# Fitting a minibinder to a bacterial HEPN AbiJ-N-terminal domain-containing protein

This site poses a problem of mixed chemistry. Oily side chains from helices and short strands lie close to acidic and basic ones, so a binder has to cover a nonpolar surface without stranding the charges around it. The target is a bacterial HEPN AbiJ-N-terminal domain-containing protein, and the binder is a helical miniprotein of 63 residues.

Target sequence: MATHDNDDDNSQNFIKLCNNILEKEMSGYRFVNRVITSITSKEEIDSIEQAIKNSDRLNGASTHFNSALQLLSDRKNPDYRNSIKESISAIESTCMVITGDSNATLGKALKTIESSLEKELHPALRGAFEKLYGYTSDAEGIRHGLMEEPNLKFEDAKFMLVVCSGFVNYLKDKIKD

Starting binder: MDKSIKKILKKLVRSKDPEVKKLFKNNSDLVEQLLDDVFDDDDDDDDDSLKALKEKVFKAVKK

All structures and binding effects here are predicted by computer, not measured. Each step makes one or more replacements in the parent, the best design so far, and is judged against it.

## The charged rim and the second helix

Q: Binder K11 forms a salt bridge with target E25, and binder D40 forms one with target K76. Say we put K11S and D40G into the binder. Gain, loss, or no real change in predicted binding?

A: A large loss. The binder no longer settles into a reliable position. Neither serine nor glycine can form a salt bridge, which may be the cause, though the two effects cannot be separated.

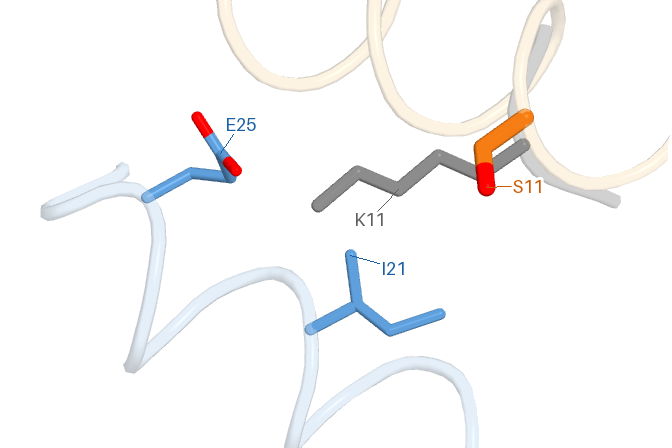
K11S near target I21 and E25, with the old side chain gray, the new one orange and target residues blue. Dashes in these pictures mark polar contacts in a single prediction; the discussion ignores those that don't recur across predictions.

Q: Binder D2 grazes target Y29, while binder K7 and D37 pair with target E25 and R75. Would D2Q, K7H and D37Q together hurt how the binder sticks?

A: No, likely no real effect, so the parent stays. Binder Q2 finds no lasting partner, and H7 only brushes target E25. Binder Q37 lies against target I36 and R75 and hydrogen bonds to the backbone of target S73. Such new contacts may offset the lost salt bridges.

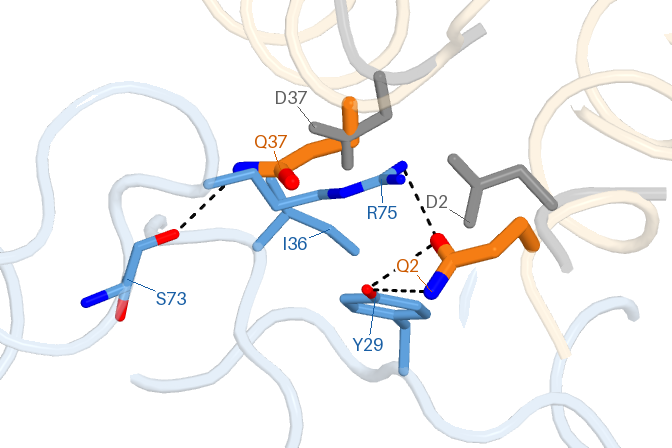
D37Q and D2Q with target Y29, I36, S73 and R75.

Q: Binder F24, in the second helix, rests against target F14. Does binding get worse or better with F24M?

A: Better, most likely, and this becomes the parent. Methionine touches the same target F14, so the contacts do not explain the gain. A flexible chain may fit beside that ring more easily than another ring does.

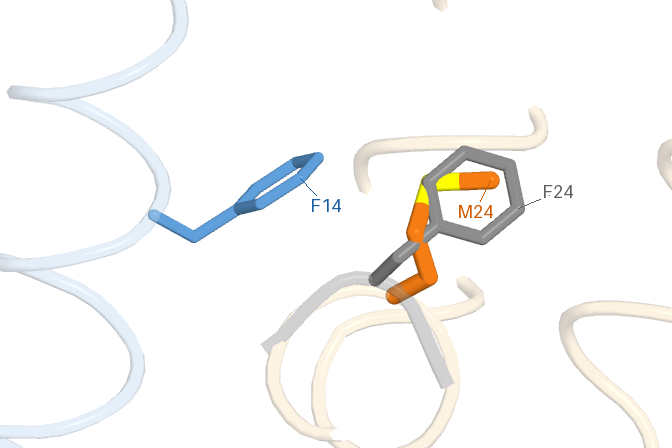
F24M beside target F14.

## The strands and neighboring helix

Q: Binder Q33 hydrogen bonds to the backbone of target R34 and I36, and binder D37 pairs with target R75. After Q33E and D37Q, does the binder attach better?

A: No, it is predicted to attach far less well. Binder E33 forms a salt bridge with target R34, while Q37 takes over the backbone bonds. Binder L23 and L30 lose contact with target F14 and F31, respectively. Since D37Q was part of a neutral step, suspicion falls on Q33E, which cannot donate a side-chain hydrogen bond, but it is not tested alone.

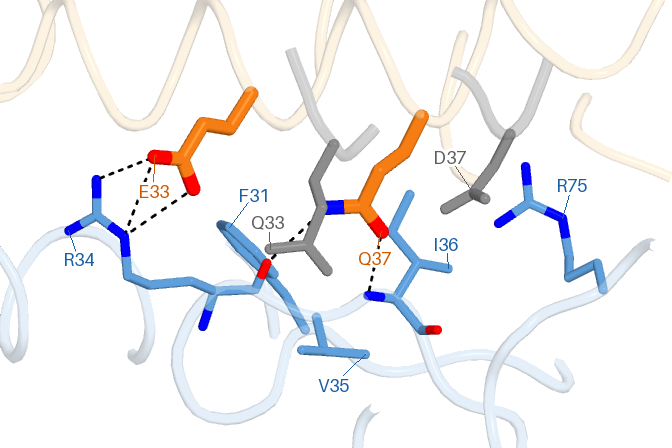
D37Q and Q33E with target F31, R34, V35, I36 and R75.

Q: Binder K11 pairs with target E25, binder L34 sits against target F31 and I36, and binder F39 has no regular partner. Do K11N, L34F and F39L reduce affinity?

A: Yes, predicted affinity falls sharply. Binder N11 and L39 make no lasting contact. Binder F34 reaches additional residues, target F14 and R34, but binder L30 loses target I15 and F31. The ring may crowd its neighbor, and the missing salt bridge may add to the cost.

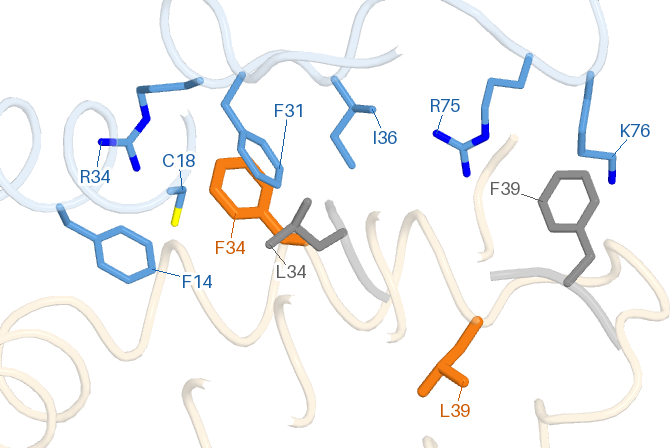
L34F and F39L with target F14, F31, R34, I36 and R75.

Q: In this parent, binder K7 skims target E25, binder D29 pairs with target R34, and binder L34 covers target F31 and I36. Is the combination of K7L, D29E and L34E an upgrade?

A: No, a steep predicted downgrade, with no dependable placement on the target. Putting a carboxylate against two nonpolar side chains makes L34E a plausible cause, although the other replacements may contribute.

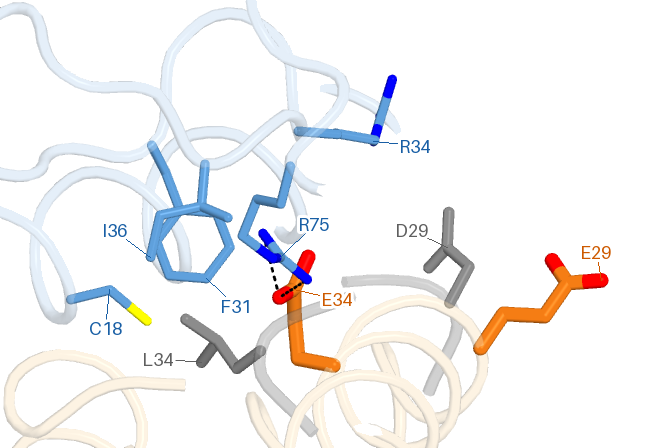
L34E and D29E with target F31, R34 and I36.

## Along the target helix bearing F14

Q: Binder I5 touches target Y29, binder L23 lies across target N10, N13 and F14, and binder F39 has no stable contact. Say we introduce I5V, L23R and F39V. Gain, loss, or no real change?

A: A large predicted loss, and the bound arrangement becomes uncertain. Arginine brings a charge to the edge of an oily patch, and both valines remove nonpolar bulk. Any of these could matter.

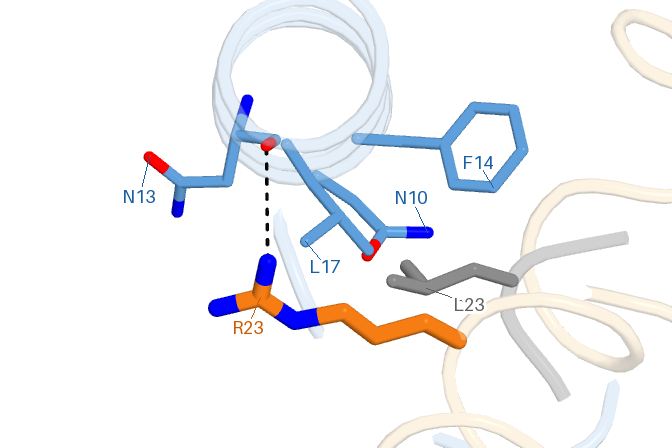
L23R near target N10, N13, F14 and L17.

Q: Binder V20 leans on target L17. Would V20M hurt binding?

A: Yes, it is predicted to hurt. Methionine still meets target L17, but binder L23 loses target N13 and binder Q33 loses target V35. The longer side chain may nudge the binder out of position.

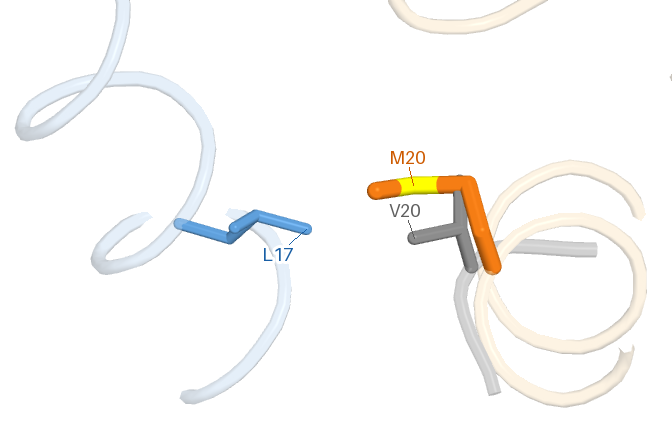
V20M beside target L17.

Q: Binder N27, in a loop, hydrogen bonds to the backbone of target N10 and touches target S11 and F14. Binder L34 meets target F31 and I36. Is binding worse or better with N27H and L34M?

A: Much worse, most likely. No trustworthy complex emerges. Histidine may be unable to copy asparagine's hydrogen bond geometry, and methionine may fill leucine's space poorly, but this step cannot distinguish the two.

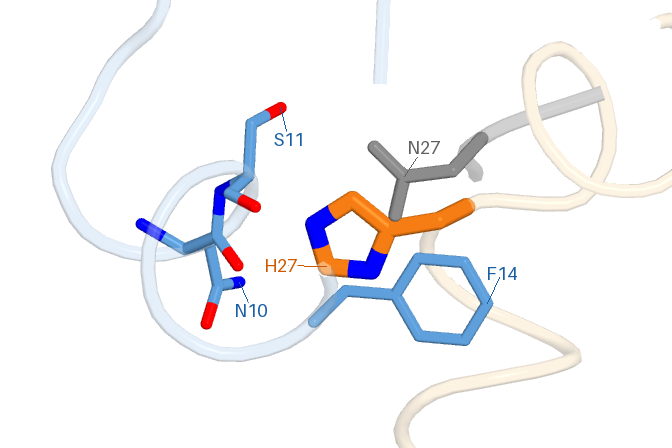
N27H near target N10, S11 and F14.

Q: Binder L12 nestles against target F14 and L17. After L12I, does the binder attach better?

A: No, it is predicted to attach far less well, and its position is no longer well defined. The two residues are isomers, so shape is the likely issue: isoleucine branches next to the backbone, which changes its fit and suits a helix less well.

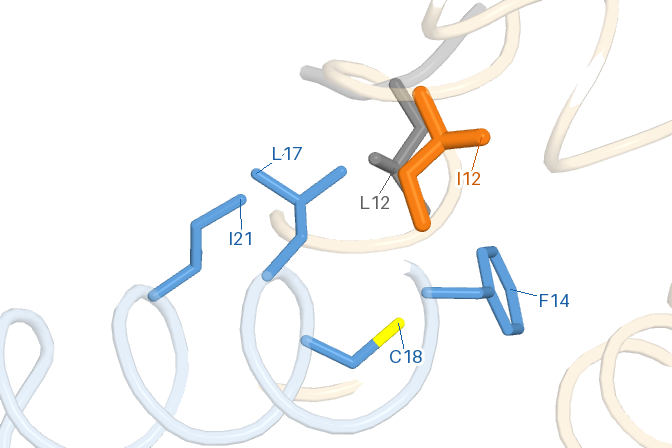
L12I with target F14, L17, C18 and I21.

Q: Binder N27 bonds to the backbone of target N10 and lies beside target S11 and F14. Does N27A reduce affinity?

A: Yes, predicted affinity drops greatly, with no convincing bound structure. Alanine removes the amide without adding bulk. Taken with the histidine step, this suggests that asparagine's particular hydrogen bonding anchors the loop.

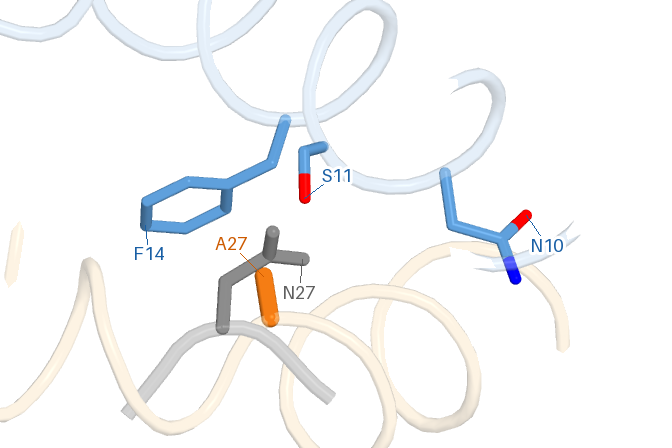
N27A near target N10, S11 and F14.

## The binder's first helix and the central patch

Q: Binder S4 touches target S27 and hydrogen bonds to it. Is S4L an upgrade?

A: No, a large predicted downgrade. Leucine reaches target L22, S27 and Y29, and binder M1 picks up contacts too. However, binder I5 loses target Y29, binder L30 loses target I15, and binder Q33 loses its bond to the backbone of target R34. Extra bulk here seems to shift the wider interface.

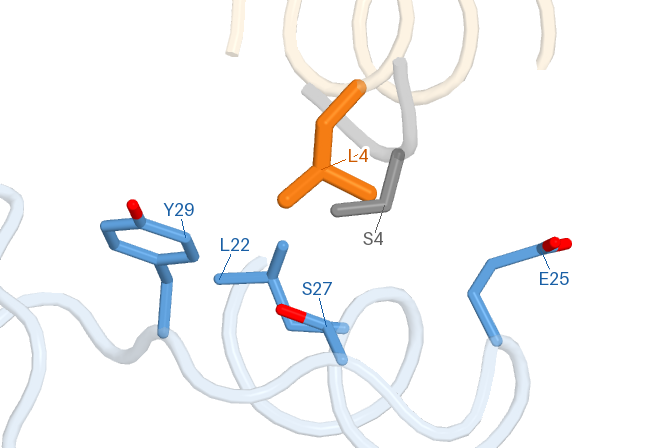
S4L with target L22, E25, S27 and Y29.

Q: Binder L30 fits among target F14, I15, F31 and R34, and binder V31 touches target F14. Say we make L30M and V31T. Gain, loss, or no real change?

A: A predicted loss. Methionine keeps leucine's partners, while threonine scarcely reaches target F14. A hydroxyl may suit that ring less than a methyl does, though methionine could also fit less snugly.

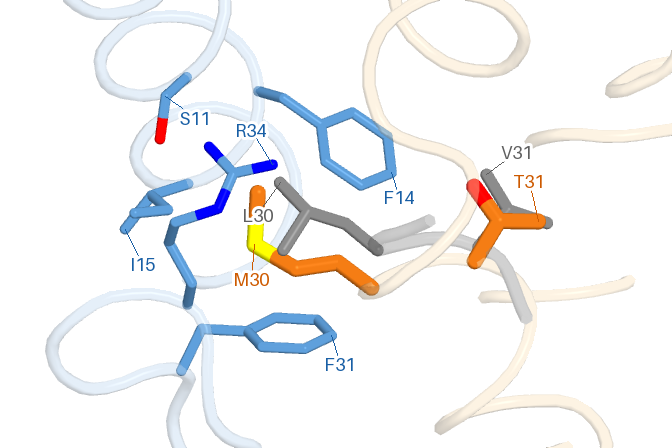
L30M and V31T with target F14, I15, F31 and R34.

Q: Binder L23 contacts target N10, N13 and F14, and binder L30 contacts target F14, I15, F31 and R34. Would L23I and L30F hurt binding?

A: Yes, they are predicted to hurt badly, leaving the binder without a credible placement. Both keep nonpolar character, so early branching at 23 or a bulky ring at 30 may spoil the fit.

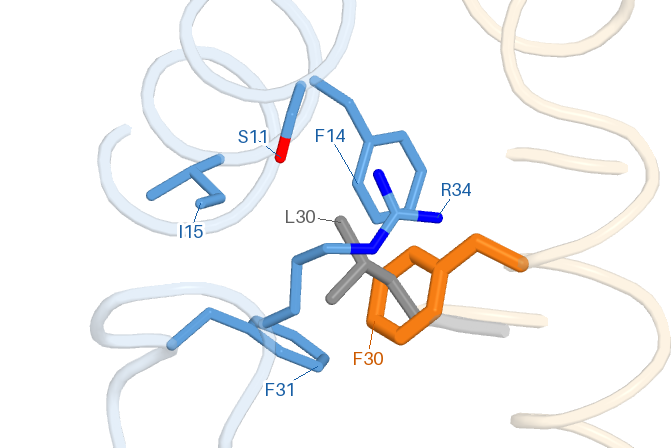
L30F with target F14, I15, F31 and R34.

Q: Binder I8 meets target I21 and L22, binder L23 meets target N10, N13 and F14, and binder K56 has no steady partner. Is binding worse or better with I8L, L23M and K56R?

A: Better, most likely, and all three enter the parent. Binder L8 adds target C18 to its contacts. Binder M23 keeps target N13 and F14 but gives up N10, and binder R56 stays unengaged. Leucine's reach and methionine's flexibility may improve the fit, but no single replacement can take the credit.

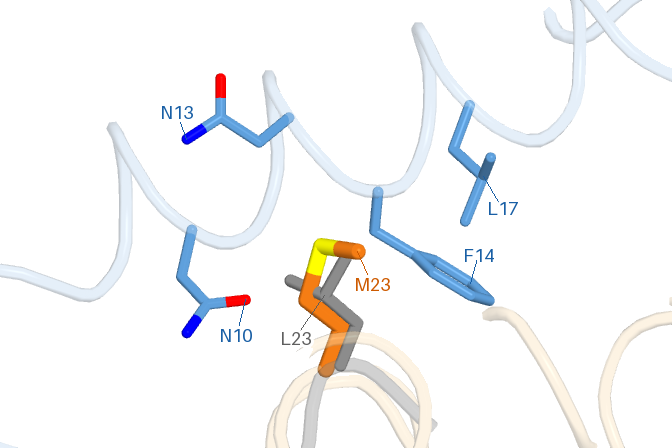
L23M near target N10, N13, F14 and L17.

Q: Binder L30 sits among target F14, I15, F31 and R34, with binder L34 against target F31 and I36. After L30F and L34K, does the binder attach better?

A: No, it is predicted to attach far less well. Both keep their partners, and the lysine adds a bond to the backbone of target R34. Yet binder D29 and Q33 lose their salt bridge and hydrogen bond to that same arginine. The ring's bulk or a partly buried charge may disturb this corner.

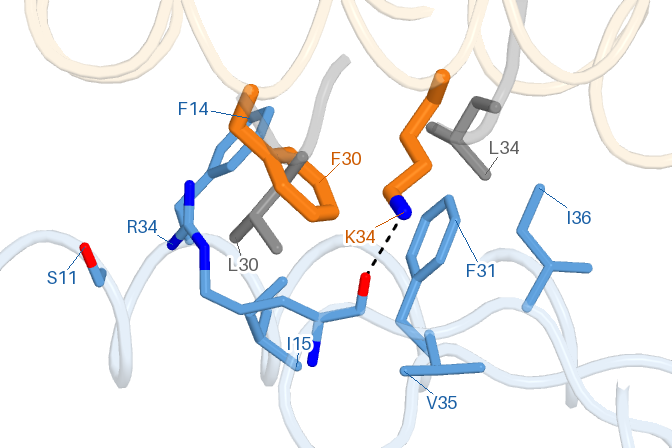
L30F and L34K with target F14, I15, F31, R34 and I36.

Q: Binder L30 still touches target F14, I15, F31 and R34. Does L30H alone reduce affinity?

A: Yes, predicted affinity decreases. Histidine loses target I15, binder D29 loses its salt bridge with target R34, and binder Q33 loses its backbone bond there. With the methionine and phenylalanine steps, this suggests a space suited to leucine's compact, nonpolar shape.

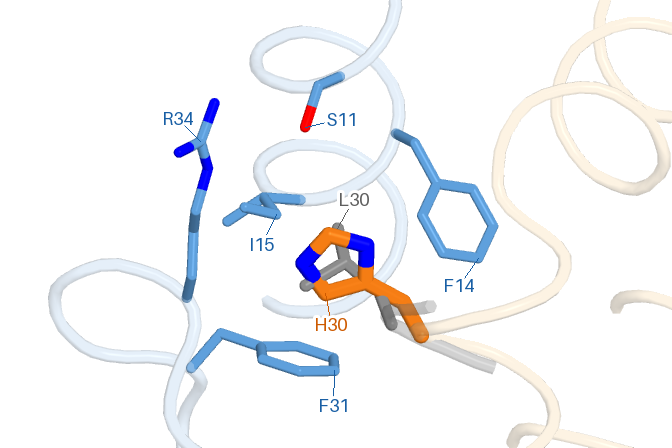
L30H with target F14, I15, F31 and R34.

Q: Binder S4 hydrogen bonds to target S27, and binder D37 pairs with target R75. Is S4G with D37Q an upgrade?

A: Yes, a predicted upgrade, and it becomes the parent. Glycine only brushes the target, while binder D2 now hydrogen bonds to target S27 and the backbone of target G28. Binder Q37 lies against target Y29, I36 and R75, and binder V20 loses target L17. Glycine may let the chain's start settle closer, but its share cannot be separated from glutamine's.

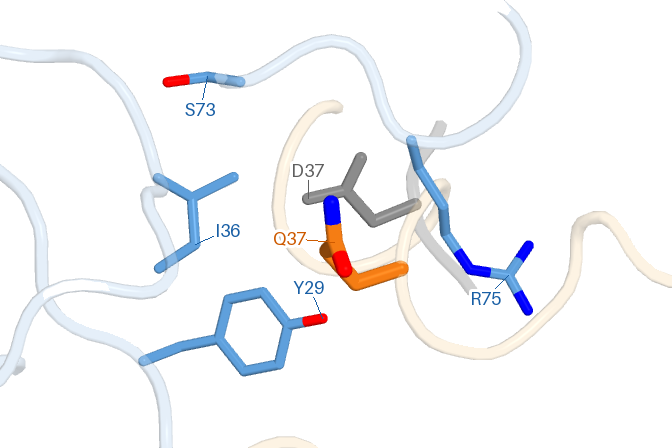
D37Q with target Y29, I36, S73 and R75.

## The whole interface

The best design carries S4G, I8L, L23M, F24M, D37Q and K56R. It is predicted to bind far better than the start, and its interface is modelled with confidence.

Final binder: MDKGIKKLLKKLVRSKDPEVKKMMKNNSDLVEQLLDQVFDDDDDDDDDSLKALKERVFKAVKK

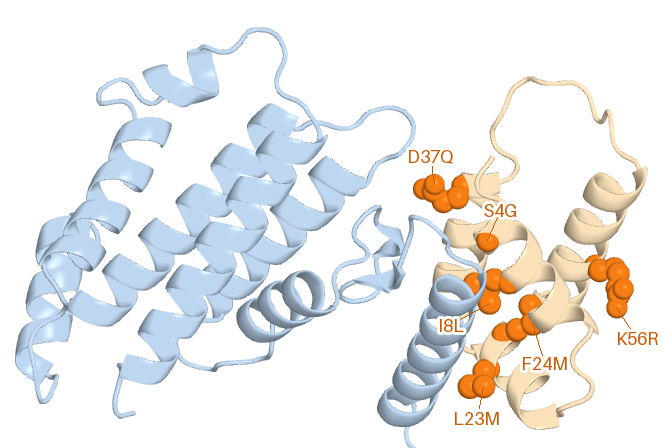
The whole final complex, with the target pale blue, the binder pale orange and the changed side chains as orange spheres.

The predictions favor closely fitted nonpolar side chains at the center. Binder L12, M23, L30 and V31 surround target F14, binder L8 covers target C18, I21 and L22, and binder L34 covers target F31 and I36. Methionine is preferred to phenylalanine at binder position 24, although it has no steady contact in the final model.

Around this core, they favor amides and paired charges. Binder N27 hydrogen bonds to target N10 and S11, and binder Q33 to the backbone of target R34 and I36. Binder K7 and K11 pair with target E25, binder D29 with target R34, and binder D40 and D41 with target R75, allowing a neutral glutamine at binder position 37.

On the binder, the predictions argue against bulk at positions 4 and 20, isoleucine at 12, loss of the amide at 27 and rings at 30. Less certainly, since these changes came only in combinations, they discourage charge at 23, 33 or 34 and removal of the lysine at 11.